Biochemist: How does a nanobody grip a surface that is largely greasy but has polar and charged groups scattered through it? That is the problem at this site on bacterial FabG, the 3-oxoacyl-[acyl-carrier-protein] reductase.

The target sequence: MEKQLDGYVAIVTGSTKGIGKAIAKDFAMKGADVVVIGTNKERAEKVVKELEQLGSKSFYKILDVSDFDAVHQAMDKVLQKMGKIDILVNNAGITKDNLLMKMSE

The starting nanobody: EVQLQASGGGLVQPGGSLRLSCAASGITSIILSMSWYRQAPGKQREVVATINILLLTKYQDSVEGRFTISRDMAKNTVYLQMNSLKPEDTAVYFCNAKTGYGGGGNYWGQGTQVTVSS

Modelled complex:
């Protein structure tokens, strides 16, 4: 039983609520392991639990996406823990011109 | 292994423009950031601009507003649009890429000469 994103690792910024949370849940339902990024620990923990109930190997990072060094460290930690990053959704960025950026297209 | 090929340098008059590009090949892990550095004769190599995986940018004060860094994620290529060039921008420009394996993935391209002279 193979889901569309089984084996994929996805990062969604701004995913503790709203559109970002909806994207994270959709990816998890499709089999992805999802990293939740936000600024509120309690919301992030809640989202991770929801994703885990969908079968995702999720965790969260509390991260101000405008902090260059923090972003680098966070992405490096994800790579260490998960081995790869297949999808990056830049939902919490300073610009809102493109909510989804595919890394493999 | 990642290899970086930089191009686009040349001789230009003050006030002119150049566009540098740097294509990465041999990608075996994710590139977390790409940067342009420059080194003028007798000076230390210095960072000019950086763009990260979220497309956030950072510039040296002396070039902000004149230079624009951008990245084509599909081509693994970084660009530096250099406008309003000044003689003090004369240097060899190098591109740099950092990958996500704990500080070990730091790659440099060959330099490209930029000369701003009347």
């Amino acid at each position: 039983m193979e889901k569309q994103l089984d084996g994929y690792v996805a990062i969604v910024t701004g995913s503790t609520k709203g559109i970002g949370k909806a994207i994270a849940k959709d990816f998890a339902m499709k089999g992805a392991d999802v990293v939740v990024i936000g600024t509120n620990k309690e919301r992030a923990e809640k989202v991770v639990k929801e994703l885990e109930q969908l079968g995702s190997k999720s965790f969260y990072k509390i991260l101000d996406v405008s902090d260059f060094d923090a972003v680098h460290q966070a992405m490096d930690k994800v790579l260490q823990k998960m081995g790869k990053i297949d999808i990056l959704v830049n939902n919490a960025g300073i610009t809102k011109d493109n909510l989804l950026m595919k890394m493999s297209e | 292994e990642v290899q970086l090929q930089a191009s686009g340098g040349g001789l230009v008059q003050p006030g002119g423009s150049l566009r540098l590009s740097c294509a990465a090949s041999g990608i075996t892990s994710i590139i977390l950031s790409m940067s342009w550095y420059r080194q003028a004769p007798g000076k230390q190599r210095e960072v000019v601009a950086t763009i990260n995986i979220l497309l956030l940018t950072k510039y040296q004060d002396s070039v902000e507003g004149r230079f624009t860094i951008s990245r084509d994620m599909a081509k693994n290529t970084v660009y530096l649009q250099m406008n309003s060039l000044k003689p003090e921008d004369t240097a060899v420009y190098f591109c740099n890429a950092k990958t996500g394996y704990g500080g070990g993935g730091n790659y440099w391209g060959q330099g490209t000469q930029v000369t701003v002279s009347s």

Structural biologist: All structures and outcomes here are computed, with no binding measurements behind them. Numbering is sequential along each chain, with no antibody scheme. At the start, the binder's CDR1 rests Ile30 and Leu32 against a target helix bearing His72, Asp76 and Leu79. CDR2 surrounds target Phe68 and reaches toward the strands with Ile53 and Leu54. Each candidate is compared with the incumbent, the best design so far.

Biochemist: What does proline in place of Leu56 do?

Structural biologist: It is predicted to be strongly deleterious. Leu56 lies against target Phe68, whereas this candidate has no reliable docked position. Proline restricts the backbone and removes its amide hydrogen, which may distort CDR2.

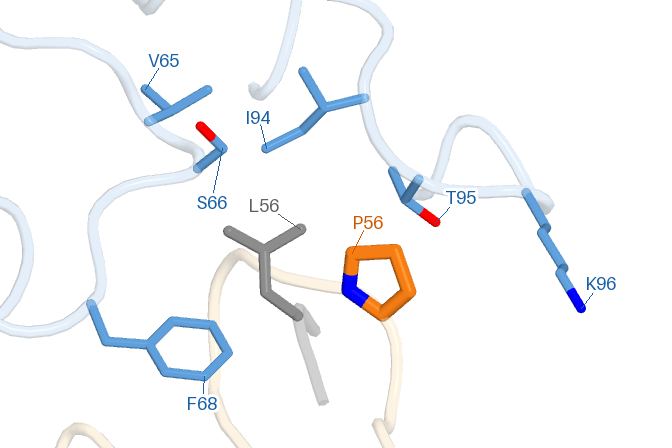
Proline in place of Leu56 near target Val65, Ser66 and Phe68, with the old side chain gray, the new one orange and target residues blue. Each close-up shows one of several predicted models, with close polar atoms joined by dashes; the text follows the consensus of the predictions, so the two can differ.

Biochemist: And tyrosine in place of Ile53, with valine in place of Thr57?

Structural biologist: The pair is predicted to be strongly deleterious, and again the placement is uncertain. In CDR2, Ile53 nestles against target Leu88 and Met103, while Thr57 only grazes Phe68. Tyrosine may be too bulky there, but neither edit can be blamed alone.

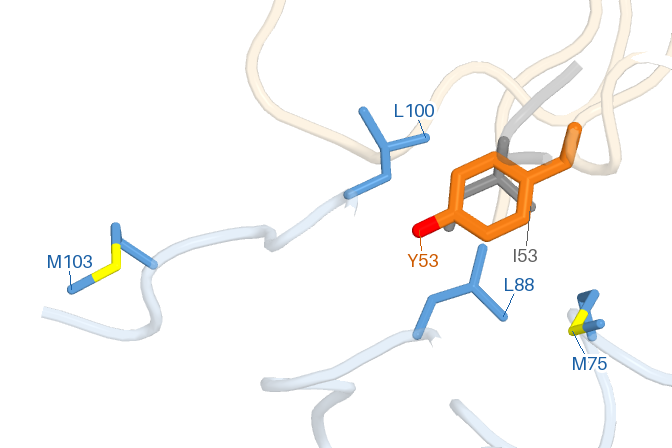
Tyrosine in place of Ile53, with target Met75, Leu88 and Met103.

Biochemist: What about threonine in place of Ser33, in CDR1?

Structural biologist: That is predicted to be beneficial, and it becomes the incumbent. Serine hardly reaches target His72, but threonine hydrogen-bonds to it. The added methyl group probably helps orient the hydroxyl.

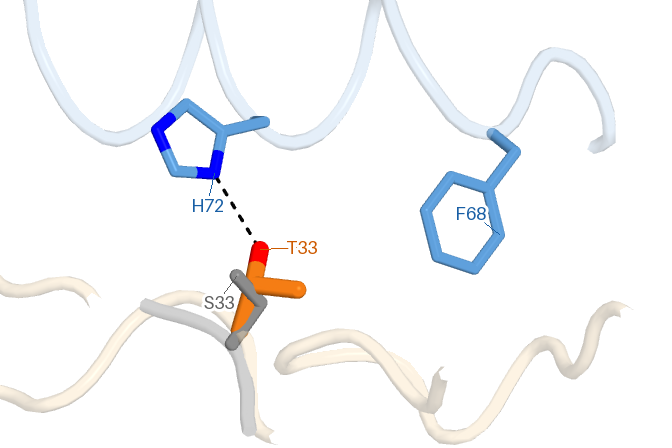
Threonine in place of Ser33, with target Phe68 and His72.

Biochemist: How does tyrosine in place of Lys58 fare?

Structural biologist: It is predicted to be deleterious. In the incumbent, this CDR2 lysine both leans on target Phe68 and forms a salt bridge with Asp69. Tyrosine keeps only the packing, so the missing charge is the likely cost.

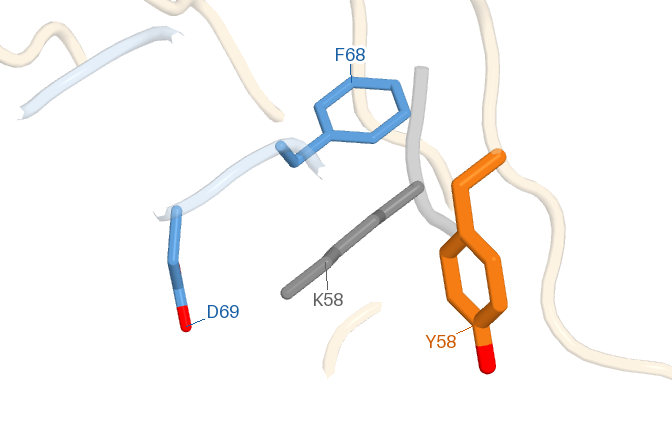
Tyrosine in place of Lys58, with target Phe68 and Asp69.

Biochemist: In CDR3, glycine in place of Tyr101?

Structural biologist: The edit is predicted to be beneficial and is carried forward. Both residues hydrogen-bond through their backbone to target Asp76, so the contacts don't explain the gain. Perhaps the loop settles more easily without the ring.

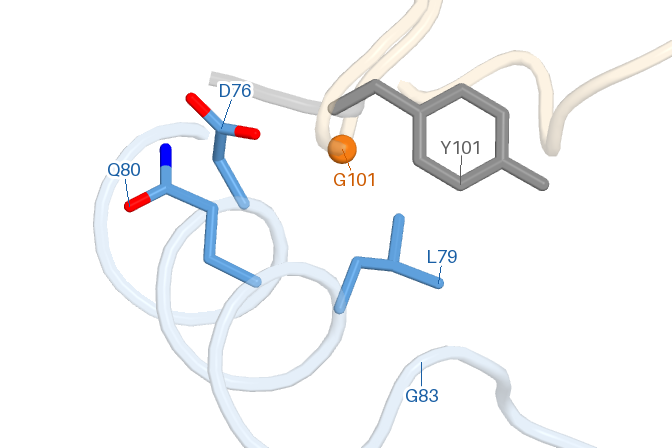
Glycine in place of Tyr101, with target Asp76, Leu79 and Gln80.

Biochemist: Suppose we have threonine in place of Leu54.

Structural biologist: That is predicted to be deleterious. Leucine fills a pocket lined by target Thr13, Val65, Val71, Met75, Leu88 and Asn90. Threonine retains the backbone hydrogen bond to Asn90 but gives up the packing, presumably being too short and polar. Binder Lys58 also loses its salt bridge.

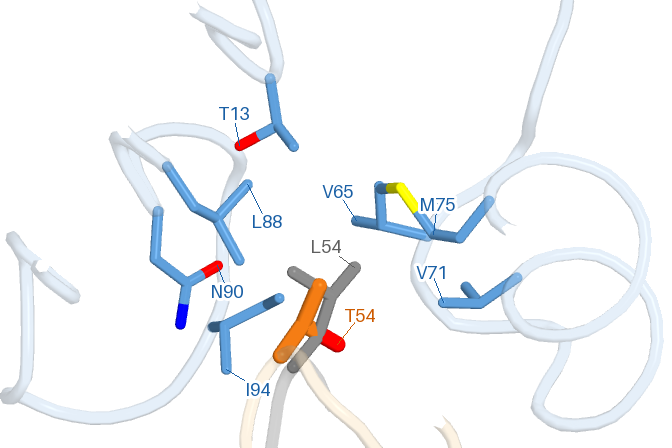
Threonine in place of Leu54, with target Thr13, Val65, Val71, Met75, Leu88 and Asn90.

Biochemist: Next door, glycine in place of Leu55?

Structural biologist: It is predicted to be neutral, so the incumbent stays. Leucine only brushes target Leu99, and glycine makes no lasting contact. This side chain seems to contribute little.

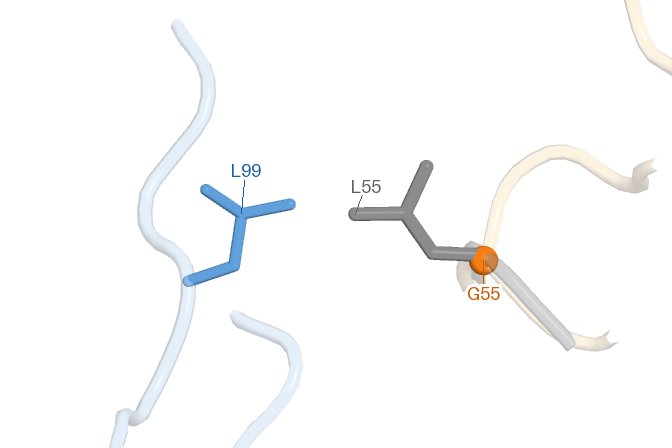
Glycine in place of Leu55, with target Leu99.

Biochemist: What of glycine in place of Ser29, together with glutamine in place of Leu56?

Structural biologist: Together they are predicted to be beneficial, and both enter the incumbent. Position 29, in CDR1, has no persistent target contact either way. Leu56 lies against target Ser66 and Phe68; glutamine keeps the Phe68 contact and hydrogen-bonds to the backbone of Val65. That bond is a plausible source of the gain, though the edits' effects cannot be separated.

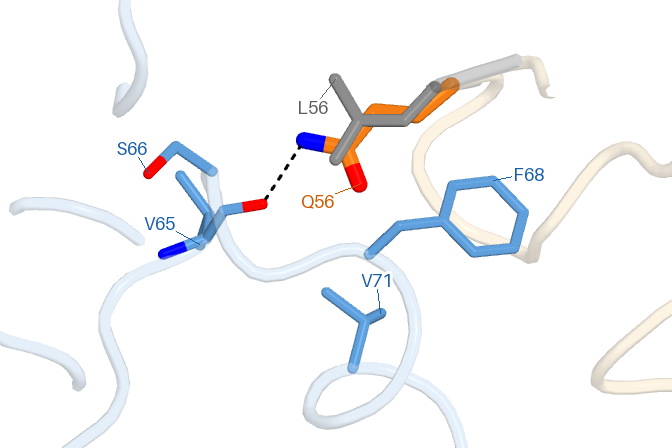
Glutamine in place of Leu56, with target Val65, Ser66 and Phe68.

Biochemist: Is there any effect from serine in place of Asn52?

Structural biologist: It is predicted to be strongly deleterious. Serine still touches target Phe68, but elsewhere binder Leu32 leaves target Leu79, Gln56 loses its hydrogen bond and Lys58 its salt bridge. I infer that the asparagine helps set how CDR2, and with it the whole binder, sits.

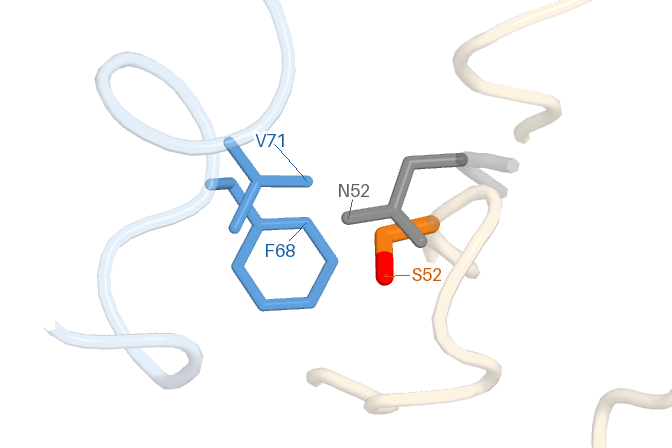
Serine in place of Asn52, with target Phe68 and Val71.

Biochemist: And something larger, histidine in place of Asn52?

Structural biologist: This too is predicted to be strongly deleterious. Histidine keeps target Phe68, adds Val71 and hydrogen-bonds to the Val65 backbone. Yet in CDR1, Leu32 parts from target Asp76 and Leu79, and Thr33 loses its bond to His72. The local gains seem to come at the other loop's expense.

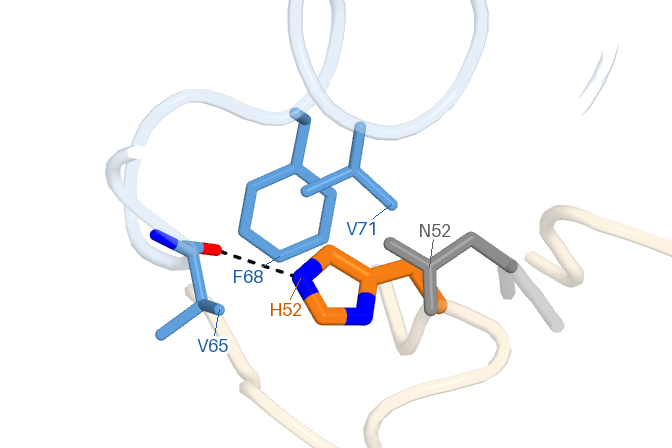
Histidine in place of Asn52, with target Val65, Phe68 and Val71.

Biochemist: Take aspartate in place of Thr50, with phenylalanine in place of Leu55.

Structural biologist: The combination is predicted to be neutral and is not kept. Aspartate meets target Phe68 as threonine does. Phenylalanine rests on target Leu99 and Met101, where leucine only skims Met101. Either the extra packing is worth little or the new charge offsets it.

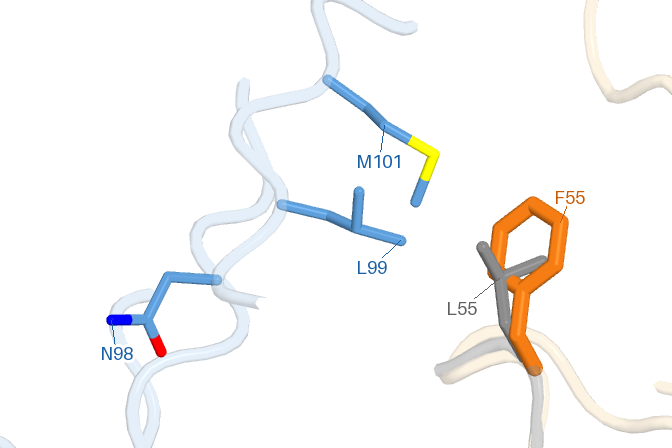
Phenylalanine in place of Leu55, with target Leu99 and Met101.

Biochemist: Back in CDR3, serine in place of Gly101?

Structural biologist: That is predicted to be neutral, and glycine stays. The backbone bond to target Asp76 persists, which suggests that a small side chain serves as well as none.

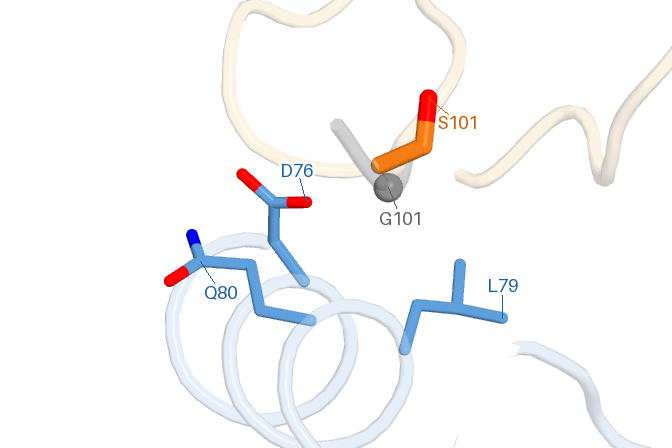
Serine in place of Gly101, with target Asp76, Leu79 and Gln80.

Biochemist: How about threonine in place of Asn52?

Structural biologist: The candidate is predicted to be strongly deleterious. Contact with target Phe68 survives, but the Lys58 salt bridge goes. As with serine and histidine, binder Leu32 comes away from target Leu79, again suggesting that asparagine positions residues well beyond itself.

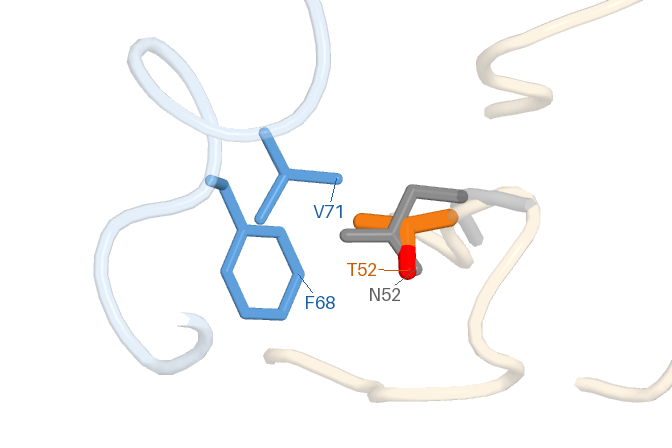
Threonine in place of Asn52, with target Phe68 and Val71.

Biochemist: Valine in place of Leu55?

Structural biologist: It is predicted to be neutral. A glancing contact with target Met101 gives way to one with Leu99, and neither appears to matter much.

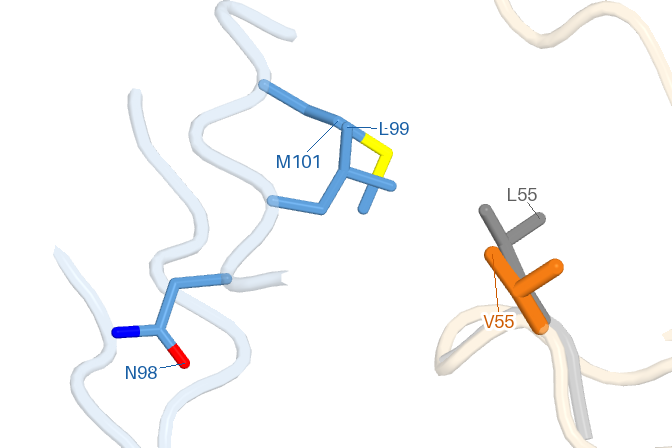
Valine in place of Leu55, with target Leu99 and Met101.

Biochemist: What happens in CDR1 with asparagine in place of Leu32?

Structural biologist: The edit is predicted to be deleterious. Leucine spans target His72, Met75, Asp76 and Leu79. Asparagine engages only His72, hydrogen-bonding to its side chain and backbone, while binder Thr33 loses its own bond there and Ile30 slips off target Ile85. The new polar contacts apparently cannot repay the lost hydrophobic cover.

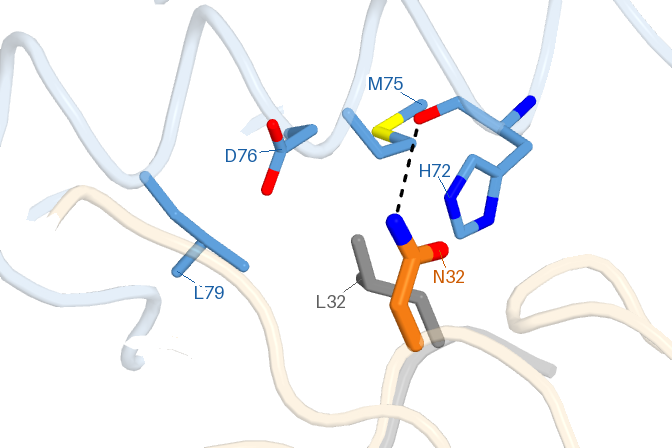
Asparagine in place of Leu32, with target His72, Met75, Asp76 and Leu79.

Biochemist: And tyrosine in place of Leu54?

Structural biologist: That is predicted to be strongly deleterious. The ring contacts much of the same pocket, but loses target Val65 and the backbone hydrogen bond to Asn90. Its bulk probably pushes the loop out of position.

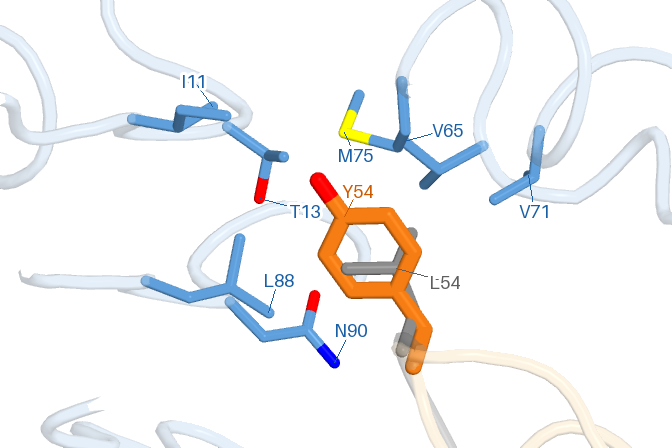
Tyrosine in place of Leu54, with target Thr13, Val65, Val71, Met75, Leu88 and Asn90.

Biochemist: What does a charge do, with lysine in place of Leu55?

Structural biologist: It is predicted to be neutral. Lysine grazes target Leu99 instead of Met101, and binder Leu54 loses touch with target Thr13 at no evident cost. Position 55 is probably exposed enough to tolerate charge.

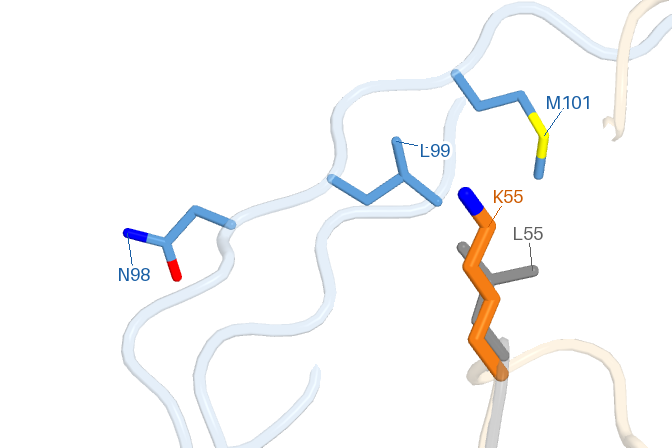
Lysine in place of Leu55, with target Leu99 and Met101.

Biochemist: And alanine in place of Leu54?

Structural biologist: This is predicted to be strongly deleterious. Alanine scarcely reaches target Val71 and Asn90, and both the pocket packing and the backbone bond disappear. Taken with threonine and tyrosine, it suggests a pocket sized for leucine.

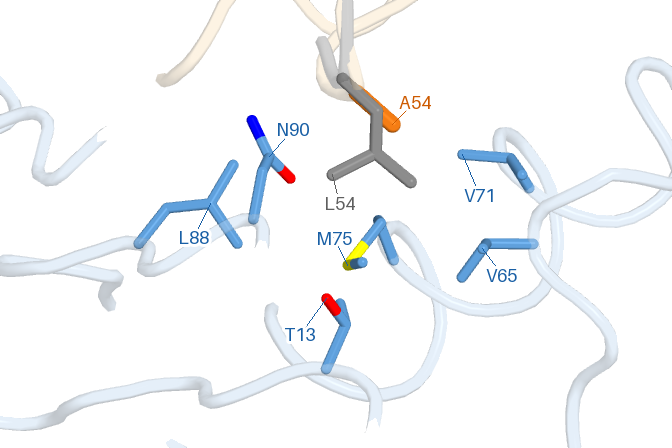
Alanine in place of Leu54, with target Thr13, Val65, Val71, Leu88 and Asn90.

Biochemist: Which design comes out best overall?

Structural biologist: The incumbent carrying Gly29, Thr33, Gln56 and Gly101. It is predicted to be far better than the start, with a confidently modelled interface.

Its sequence: EVQLQASGGGLVQPGGSLRLSCAASGITGIILTMSWYRQAPGKQREVVATINILLQTKYQDSVEGRFTISRDMAKNTVYLQMNSLKPEDTAVYFCNAKTGGGGGGNYWGQGTQVTVSS

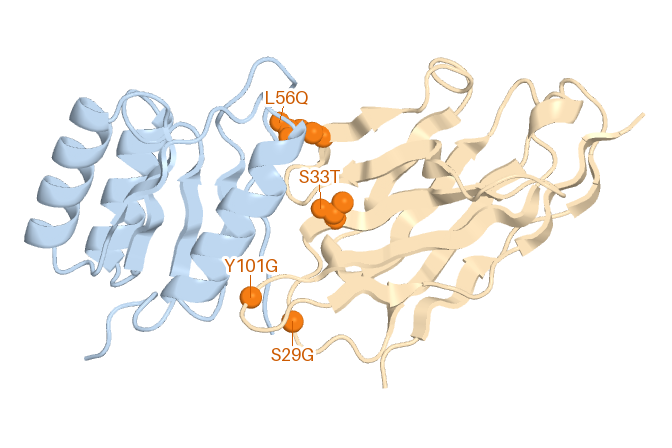
The final complex, with the target pale blue, the binder pale orange and side chains that differ from the start as orange spheres.

Biochemist: So what does this target want from a binder?

Structural biologist: The predictions favor an aliphatic core. Binder Leu54 fills the pocket and bonds through its backbone to target Asn90, Leu32 covers the helix, and Ile30 and Ile53 meet the hydrophobic patch around target Met103. Around that core they favor well-placed polar groups: Thr33 for target His72, a positive Lys58 for Asp69 and, less certainly, Gln56 for the Val65 backbone. Binder position 52 does best as asparagine, 101 does best small, and 55 is permissive.

They disfavor proline at binder position 56, a shorter or aromatic side chain at 54, a polar one at 32 and loss of the charge at 58. They also argue against gaining a local hydrogen bond by giving up packing along the target helix.